Engineer: The target is a HEPN domain-containing protein from Thermoproteaceae.

Target sequence: MAHRWYSRAGRFRALASEFLRRGFYPEACFFAQQSAEFYLKGKLIEVTGARLYTHSILQLLTVLYQTLGRELSEELVRCAKYLTEQYIGSRYPDARMLEYDKDDAEQCIKCMEMIFTNVF

Starting nanobody sequence: EVQLVESGGGVVQPGGSLRLSCAASGFTLRRFISYWYRQAAGIERELIASIMPGGSATYVDSVKGRFTISRDNSENTMYLQMNSLRAEDTGLYYCAAIWTSPDDPMEEYWGQGTLVTVSS

Here is the predicted structure of the unmutated complex.
Amino acid sequence: MAHRWYSRAGRFRALASEFLRRGFYPEACFFAQQSAEFYLKGKLIEVTGARLYTHSILQLLTVLYQTLGRELSEELVRCAKYLTEQYIGSRYPDARMLEYDKDDAEQCIKCMEMIFTNVF
Amino acid sequence: EVQLVESGGGVVQPGGSLRLSCAASGFTLRRFISYWYRQAAGIERELIASIMPGGSATYVDSVKGRFTISRDNSENTMYLQMNSLRAEDTGLYYCAAIWTSPDDPMEEYWGQGTLVTVSS
Repeated sequence: MAHRWYSRAGRFRALASEFLRRGFYPEACFFAQQSAEFYLKGKLIEVTGARLYTHSILQLLTVLYQTLGRELSEELVRCAKYLTEQYIGSRYPDARMLEYDKDDAEQCIKCMEMIFTNVF
Repeated sequence: EVQLVESGGGVVQPGGSLRLSCAASGFTLRRFISYWYRQAAGIERELIASIMPGGSATYVDSVKGRFTISRDNSENTMYLQMNSLRAEDTGLYYCAAIWTSPDDPMEEYWGQGTLVTVSS
């Protein structure tokens, strides 16, 4: 059943890139967070057969790496924390003191790509 | 039955205004990222405006200051107010909505399109 989660993750990854190119920065971060979320949930289903009901990229990544007996790098933890913040921040940008800009969206994409590259 | 239905397209003179509607049925639009894109003949589609669940809107530079995206949750409808229309705004306008949750697969809905022609 993990295949459906990976397929959705791929779709969100493509949308994140398209929104970044078009200058839609909160949307790029939203889709980057969703892409990582779905990818990691797919990994957890493969490894454990179970779903974890959370939007936290950090929680998903932590549980996955603990299950596999692997150590998380500081960079990957930093990216997971950053992406976790985007679930609320990108949906409700008015809650931020500063507007999303291109640097924010590029960081979202970079962190999303770190998850895809470093998790298996 | 789940649908997005666009309306409000038509023929208008340069400098004129149109208001496009995107009515949702079978689901509640409020929690979705909703967006408009347009496609001129022979050109790839262009994302032009989006609205986040929290109400924050983003626009591509070519329509900033002229177009306004909004959502009326009581009518379950998204709008695109288009002012100061130009010939290059001519095209087929599509609405779309996307939503995800930690429990369910991605939901993505597209409308059929409504034609806007700006001509003298």

Analyst: All structures and binding outcomes here are predictions, with no experimental measurements behind them.

Engineer: The first nanobody mutant is Tyr35Arg+Trp99Tyr. Tyr35 rests against target Phe19, while Trp99 in CDR3 grazes target Arg91. Claim: it is predicted to bind better than the starting sequence. Agree or disagree?

Analyst: Disagree; it ranks worse and has no reliable bound structure. A charge beside target Phe19 may be unfavorable, though either mutation could be responsible.

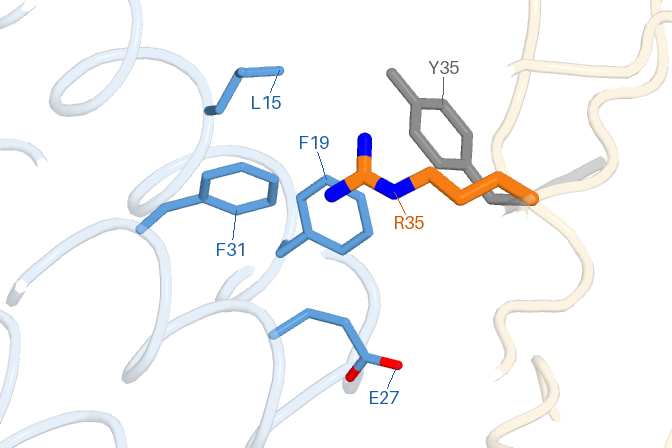
Tyr35Arg overlaid on the earlier pose, with the old side chain gray, the new one orange, and target Leu15, Phe19, Glu27 and Phe31 blue. These views use one predicted model apiece and draw its polar contacts as dashes; a bond that most other predictions lack is treated as absent in the text.

Engineer: Pro102Asp changes a CDR3 residue touching target His55. Is the predicted effect on affinity enhancing, neutral or detrimental?

Analyst: Enhancing, so this becomes the parent sequence. Asp102 hydrogen-bonds to target His55, despite sitting near the like charge of target Glu37. Added polarity or a freer backbone may help.

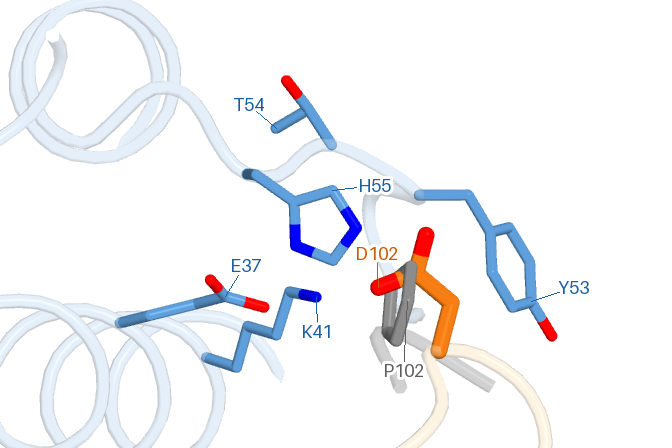
Pro102Asp with target Glu37, Lys41 and His55.

Engineer: Arg31Glu+Asp102Thr replaces that aspartate and a CDR1 arginine that brushes target Arg91. Is predicted binding better, worse or the same?

Analyst: About the same, so the parent sequence stays. Glu31 remains peripheral, and Thr102 touches target His55 without the hydrogen bond, suggesting that bond is dispensable.

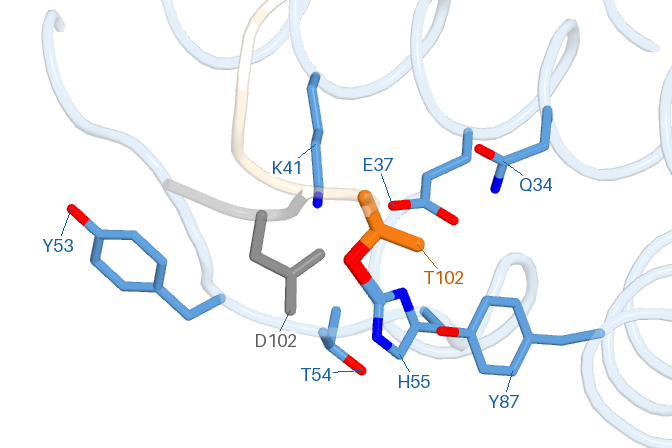
Asp102Thr with target Glu37, Lys41 and His55.

Engineer: Ile33Leu+Asp102Ser changes the same aspartate, plus a CDR1 residue lying against target Phe30 and Phe31. Would you agree that predicted binding improves?

Analyst: Yes, and both mutations carry forward. Leu33 also reaches target Glu27, while Ser102 hydrogen-bonds to target Glu37 and Lys41. Better packing or relief of charge repulsion could explain the gain.

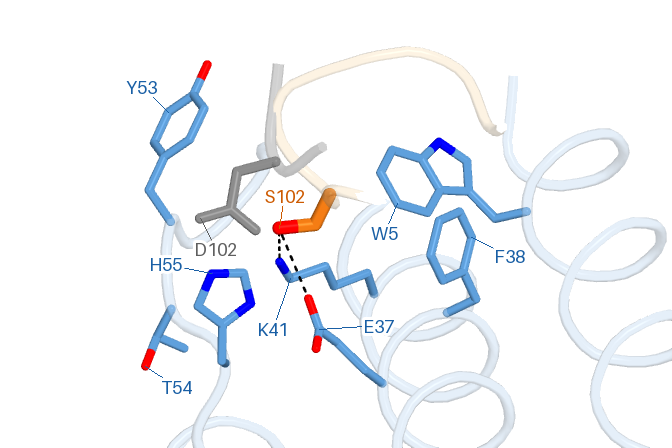
Asp102Ser with target Glu37, Lys41 and His55.

Engineer: Ser56Ile+Thr58Ser is in CDR2. Ser56 touches target Pro93; Thr58 touches target Phe24 and hydrogen-bonds to target Glu27. How do you classify the predicted effect?

Analyst: Detrimental. Ser58 keeps those interactions and Ile56 adds target Arg91 and Tyr92, although binder Leu47 loses target Arg22. The contacts don't clearly explain the decline.

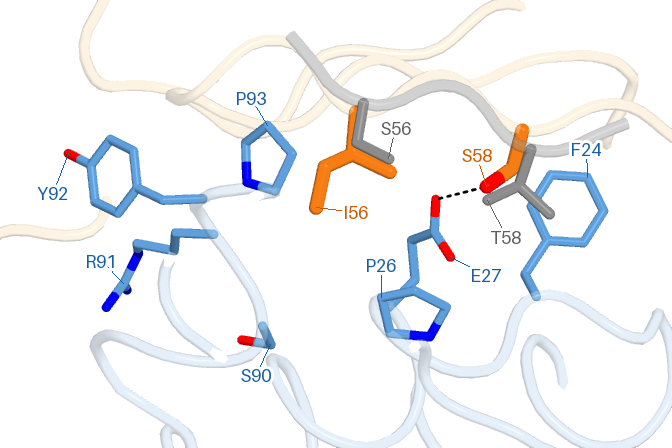
Ser56Ile+Thr58Ser with target Phe24, Glu27, Arg91, Tyr92 and Pro93.

Engineer: Met52Asn replaces a CDR2 side chain nestled among target Glu27, Phe30, Ser90 and Arg91. Better, worse or the same?

Analyst: Far worse in the prediction, with no dependable placement on the target. Asparagine is probably too short and polar to fill that space.

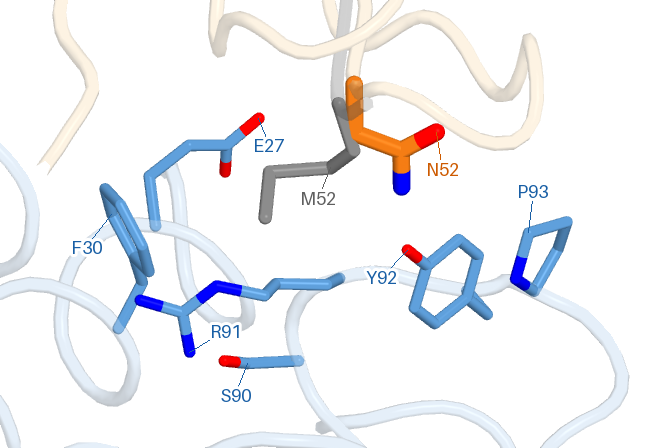
Met52Asn with target Glu27, Phe30, Ser90 and Arg91.

Engineer: Ser50Thr alters a CDR2 serine that touches target Phe24 and hydrogen-bonds to target Glu27. Claim: modelled binding improves. Agree or disagree?

Analyst: Disagree; it is far worse, and no convincing complex emerges. Threonine keeps a hydroxyl, so its extra methyl group may crowd a tight site.

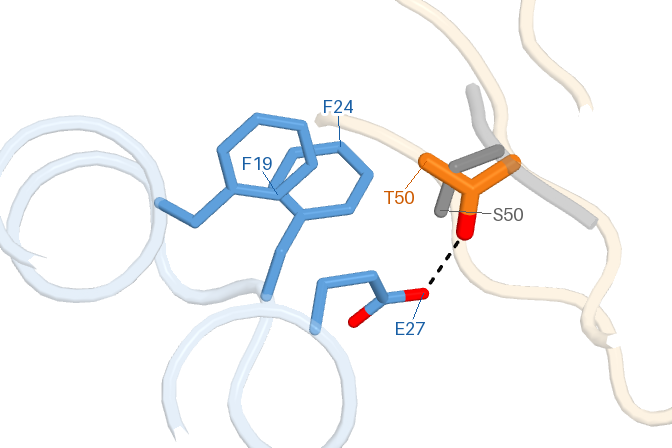
Ser50Thr with target Phe19, Phe24 and Glu27.

Engineer: Classify Leu33Tyr, where the leucine meets target Glu27, Phe30 and Phe31.

Analyst: Strongly detrimental to predicted binding, leaving the bound arrangement uncertain. A bulky ring probably cannot fit against those phenylalanines.

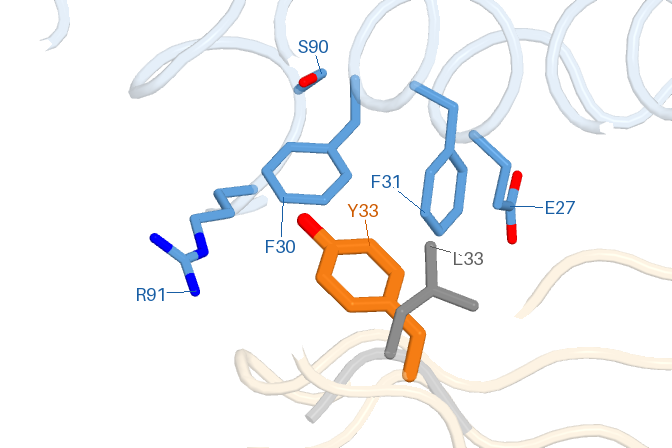
Leu33Tyr with target Glu27, Phe30 and Phe31.

Engineer: Leu33Gly removes the side chain from those same neighbors. How does it compare with the parent sequence?

Analyst: Predicted binding is far worse, again without a trustworthy structure. Glycine likely leaves a cavity, so the position seems to need a medium-sized aliphatic residue.

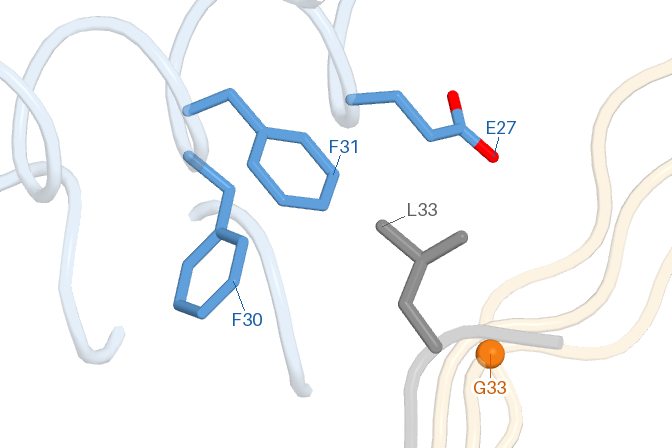
Leu33Gly with target Glu27, Phe30 and Phe31.

Engineer: Pro105Gly changes a CDR3 proline that only skims target Arg8. Agree or disagree that it is predicted to bind better?

Analyst: Agree, and it becomes the parent sequence. Gly105 still makes little contact, but binder Asp104 gains a hydrogen bond to target Trp5 and a backbone hydrogen bond with target Arg8. Binder Ser102 loses its hydrogen bonds. Flexibility may let the loop settle more favorably.

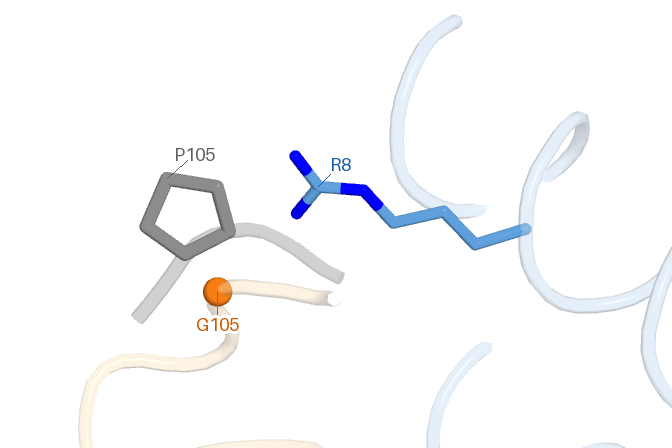
Pro105Gly with target Arg8.

Engineer: Gly54Trp is in CDR2, where the glycine shares a backbone-to-backbone hydrogen bond with target Arg91. Enhancing, neutral or detrimental?

Analyst: Detrimental, as modelled. Trp54 lies along target Ser90 through Pro93 and still bonds to that backbone, but binder Met52 loses target Arg91, and binder Ser56 loses target Pro93. The ring may displace its neighbors.

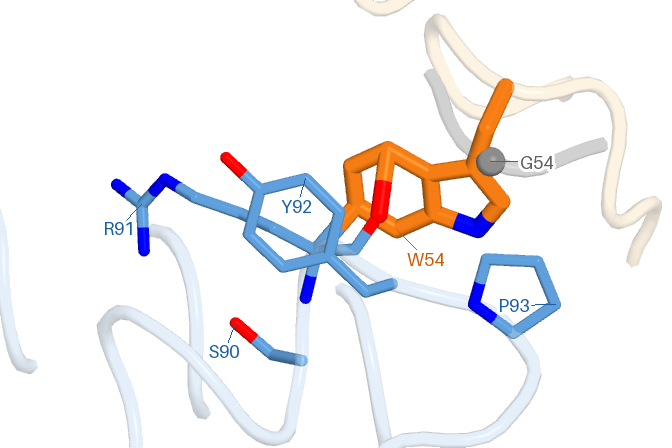
Gly54Trp with target Ser90, Arg91, Tyr92 and Pro93.

Engineer: Ile98Tyr replaces a CDR3 residue set against target Phe12 and Phe31. Is expected binding better, worse or unchanged?

Analyst: Far worse. On the target, Tyr98 keeps Phe12, trades Phe31 for Phe30 and hydrogen-bonds to Gln34. Framework contacts with target Arg22 disappear, suggesting the larger side chain shifts the nanobody.

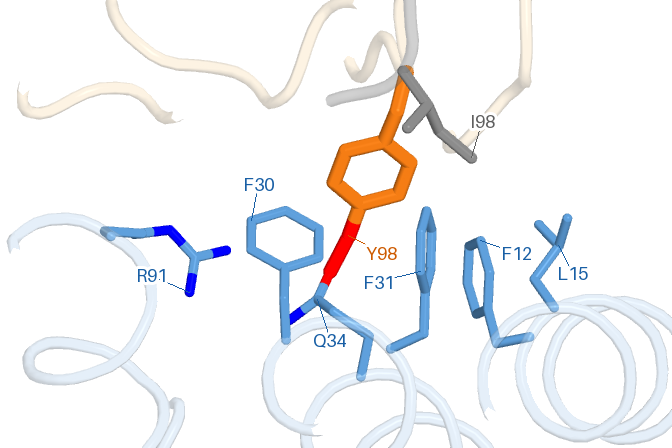
Ile98Tyr with target Phe12, Phe30, Phe31 and Gln34.

Engineer: In Tyr35Val+Met106Asp, the tyrosine touches target Phe19, and the CDR3 methionine touches target Arg8 and Phe12. Claim: this mutant has higher predicted affinity.

Analyst: Disagree; it ranks worse. Val35 still meets target Phe19 and Asp106 forms a salt bridge with target Arg8, but binder positions 98 and 106 both lose target Phe12. Reduced hydrophobic burial may be the cost, though neither mutation is isolated.

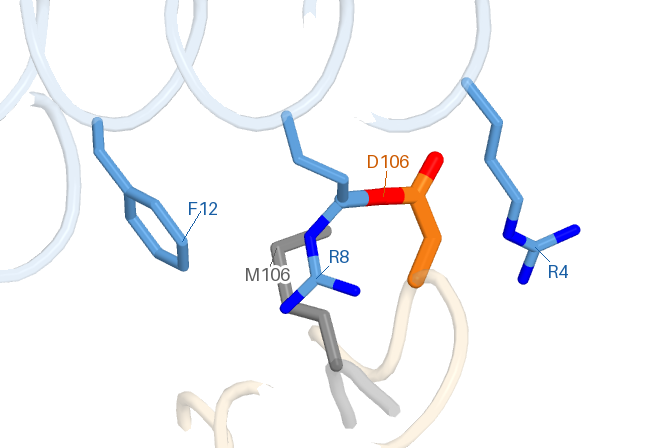
Met106Asp with target Arg4, Arg8 and Phe12.

Engineer: Classify Thr100Leu+Ser102Phe in CDR3. Thr100 contacts target Phe12 and Phe38 and hydrogen-bonds to target Gln34; Ser102 now just grazes target Tyr53.

Analyst: Strongly detrimental in the prediction. Leu100 touches target Phe12, Phe30 and Gln34 without the hydrogen bond, while Phe102 hardly reaches target His55. The lost bond or a poorly buried ring could be responsible.

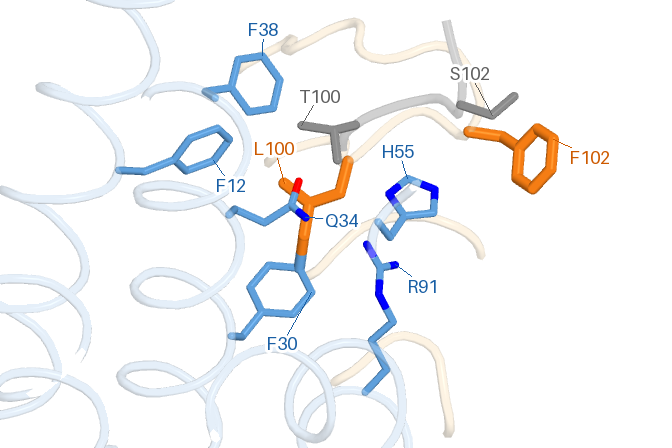
Thr100Leu+Ser102Phe with target Phe12, Phe30, Gln34, Phe38 and His55.

Engineer: In Tyr35Trp+Ser56Trp, the tyrosine meets target Phe19, while the serine touches target Pro93 and now hydrogen-bonds to target Asp94. Better, worse or the same?

Analyst: Predicted binding is better, and both mutations join the parent sequence. Trp35 contacts target Phe19, and Trp56 lies against target Pro93 and Asp94. Broader rings may bury enough surface to offset lost hydrogen bonds, including binder Gly54's, but their separate contributions are unknown.

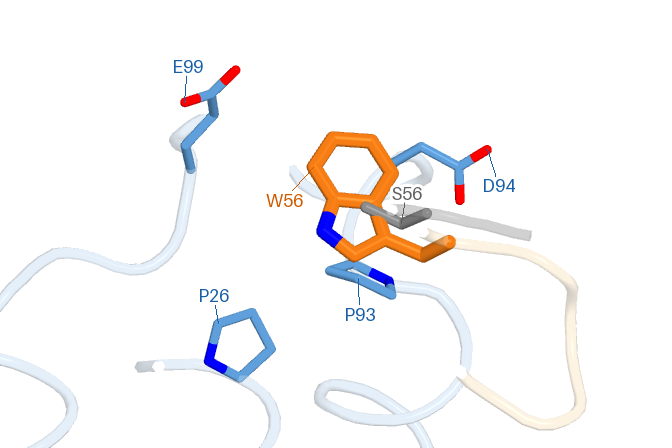
Ser56Trp with target Pro26, Pro93, Asp94 and Glu99.

Engineer: Glu108Thr changes the CDR3 residue that forms a salt bridge with target Arg11. Would you agree that computed binding improves?

Analyst: No, it is far worse, with no reliable binding mode. Neutral, shorter threonine cannot make that bridge, which probably anchors the loop.

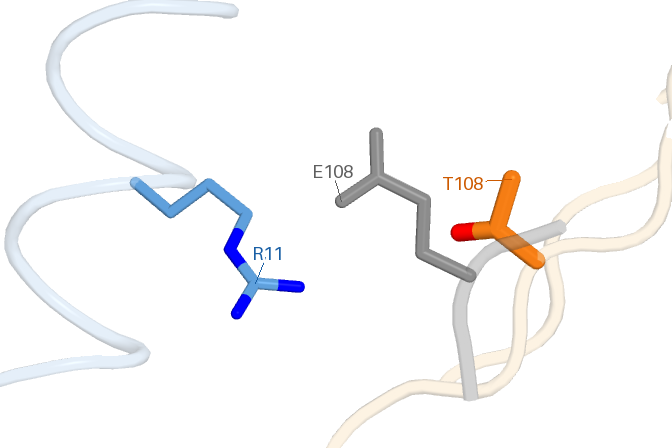
Glu108Thr with target Arg11.

Engineer: For Met52Phe, the methionine currently touches target Pro26, Glu27, Phe30 and Ser90. What is the predicted effect?

Analyst: Roughly neutral, so methionine stays. Phe52 keeps the same partners. Given the asparagine result, hydrophobic bulk seems to matter more than exact shape.

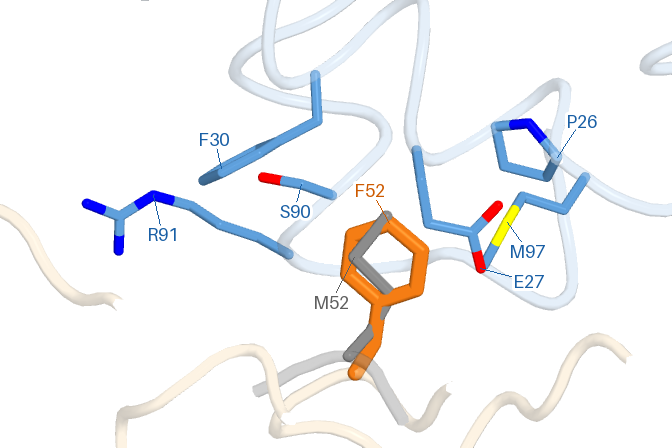
Met52Phe with target Pro26, Glu27, Phe30 and Ser90.

Engineer: Tyr59Trp+Glu108Arg changes a CDR2 tyrosine at the fringe of target Phe24 and the glutamate paired with target Arg11. Is predicted binding better, worse or the same?

Analyst: Far worse, and the complex cannot be modelled with confidence. Repulsion from target Arg11 is plausible and fits the Glu108Thr result, although Trp59 may contribute.

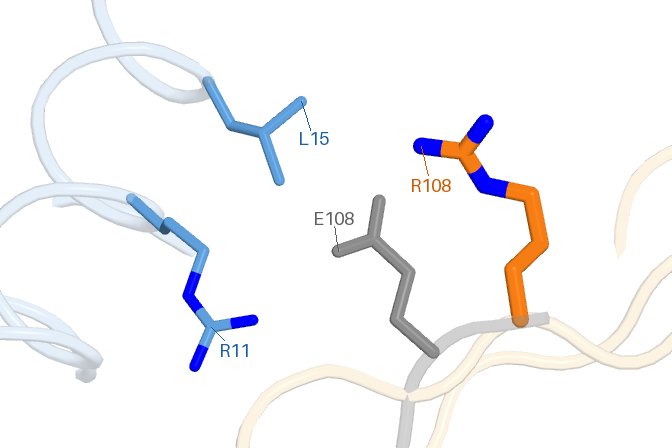
Glu108Arg with target Arg11 and Leu15.

Engineer: Met106Ile replaces the methionine against target Arg8 and Phe12. Claim: it is predicted to outperform the parent sequence.

Analyst: Disagree; it ranks worse. Ile106 keeps both partners, and contacts elsewhere are both gained and lost, offering no clear explanation. A flexible, unbranched chain may simply fit better.

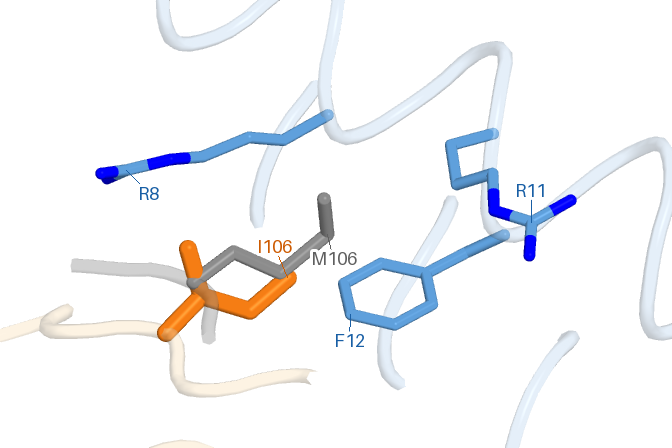
Met106Ile with target Arg8, Arg11 and Phe12.

Engineer: Which sequence ranks highest overall?

Analyst: The one carrying Ile33Leu+Tyr35Trp+Ser56Trp+Pro102Ser+Pro105Gly. It is predicted to bind far better than the start, with a confidently modelled interface.

Final sequence: EVQLVESGGGVVQPGGSLRLSCAASGFTLRRFLSWWYRQAAGIERELIASIMPGGWATYVDSVKGRFTISRDNSENTMYLQMNSLRAEDTGLYYCAAIWTSSDDGMEEYWGQGTLVTVSS

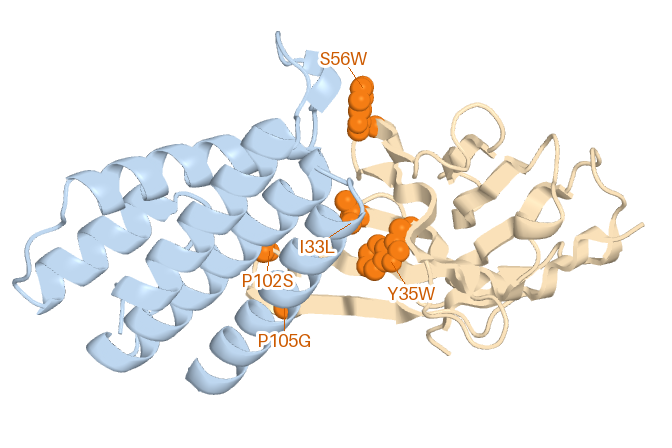
The final complex, with the target pale blue, the binder pale orange and side chains that differ from the start as orange spheres.

Engineer: What does this target want from a binder?

Analyst: The predictions favor closely fitted hydrophobic side chains against the target's aromatic surface. On the binder, that means medium aliphatic residues at 33 and 98 facing target Phe31, methionine or phenylalanine at 52 beside target Phe30, and methionine at 106 against target Phe12. Tryptophans at 35 and 56 are favored as a pair.

They also favor keeping the binder's polar anchors: Ser50 and Thr58 to target Glu27, Thr100 to target Gln34, and Glu108 to target Arg11. A small polar residue suits binder position 102, and glycine at 105 appears to help neighboring Asp104 reach target Trp5 and Arg8.

The binder changes to avoid are tyrosine at 33 or 98, glycine at 33, extra bulk at 50 or 54, a short polar residue at 52, branching at 106, and loss of the negative charge at 108.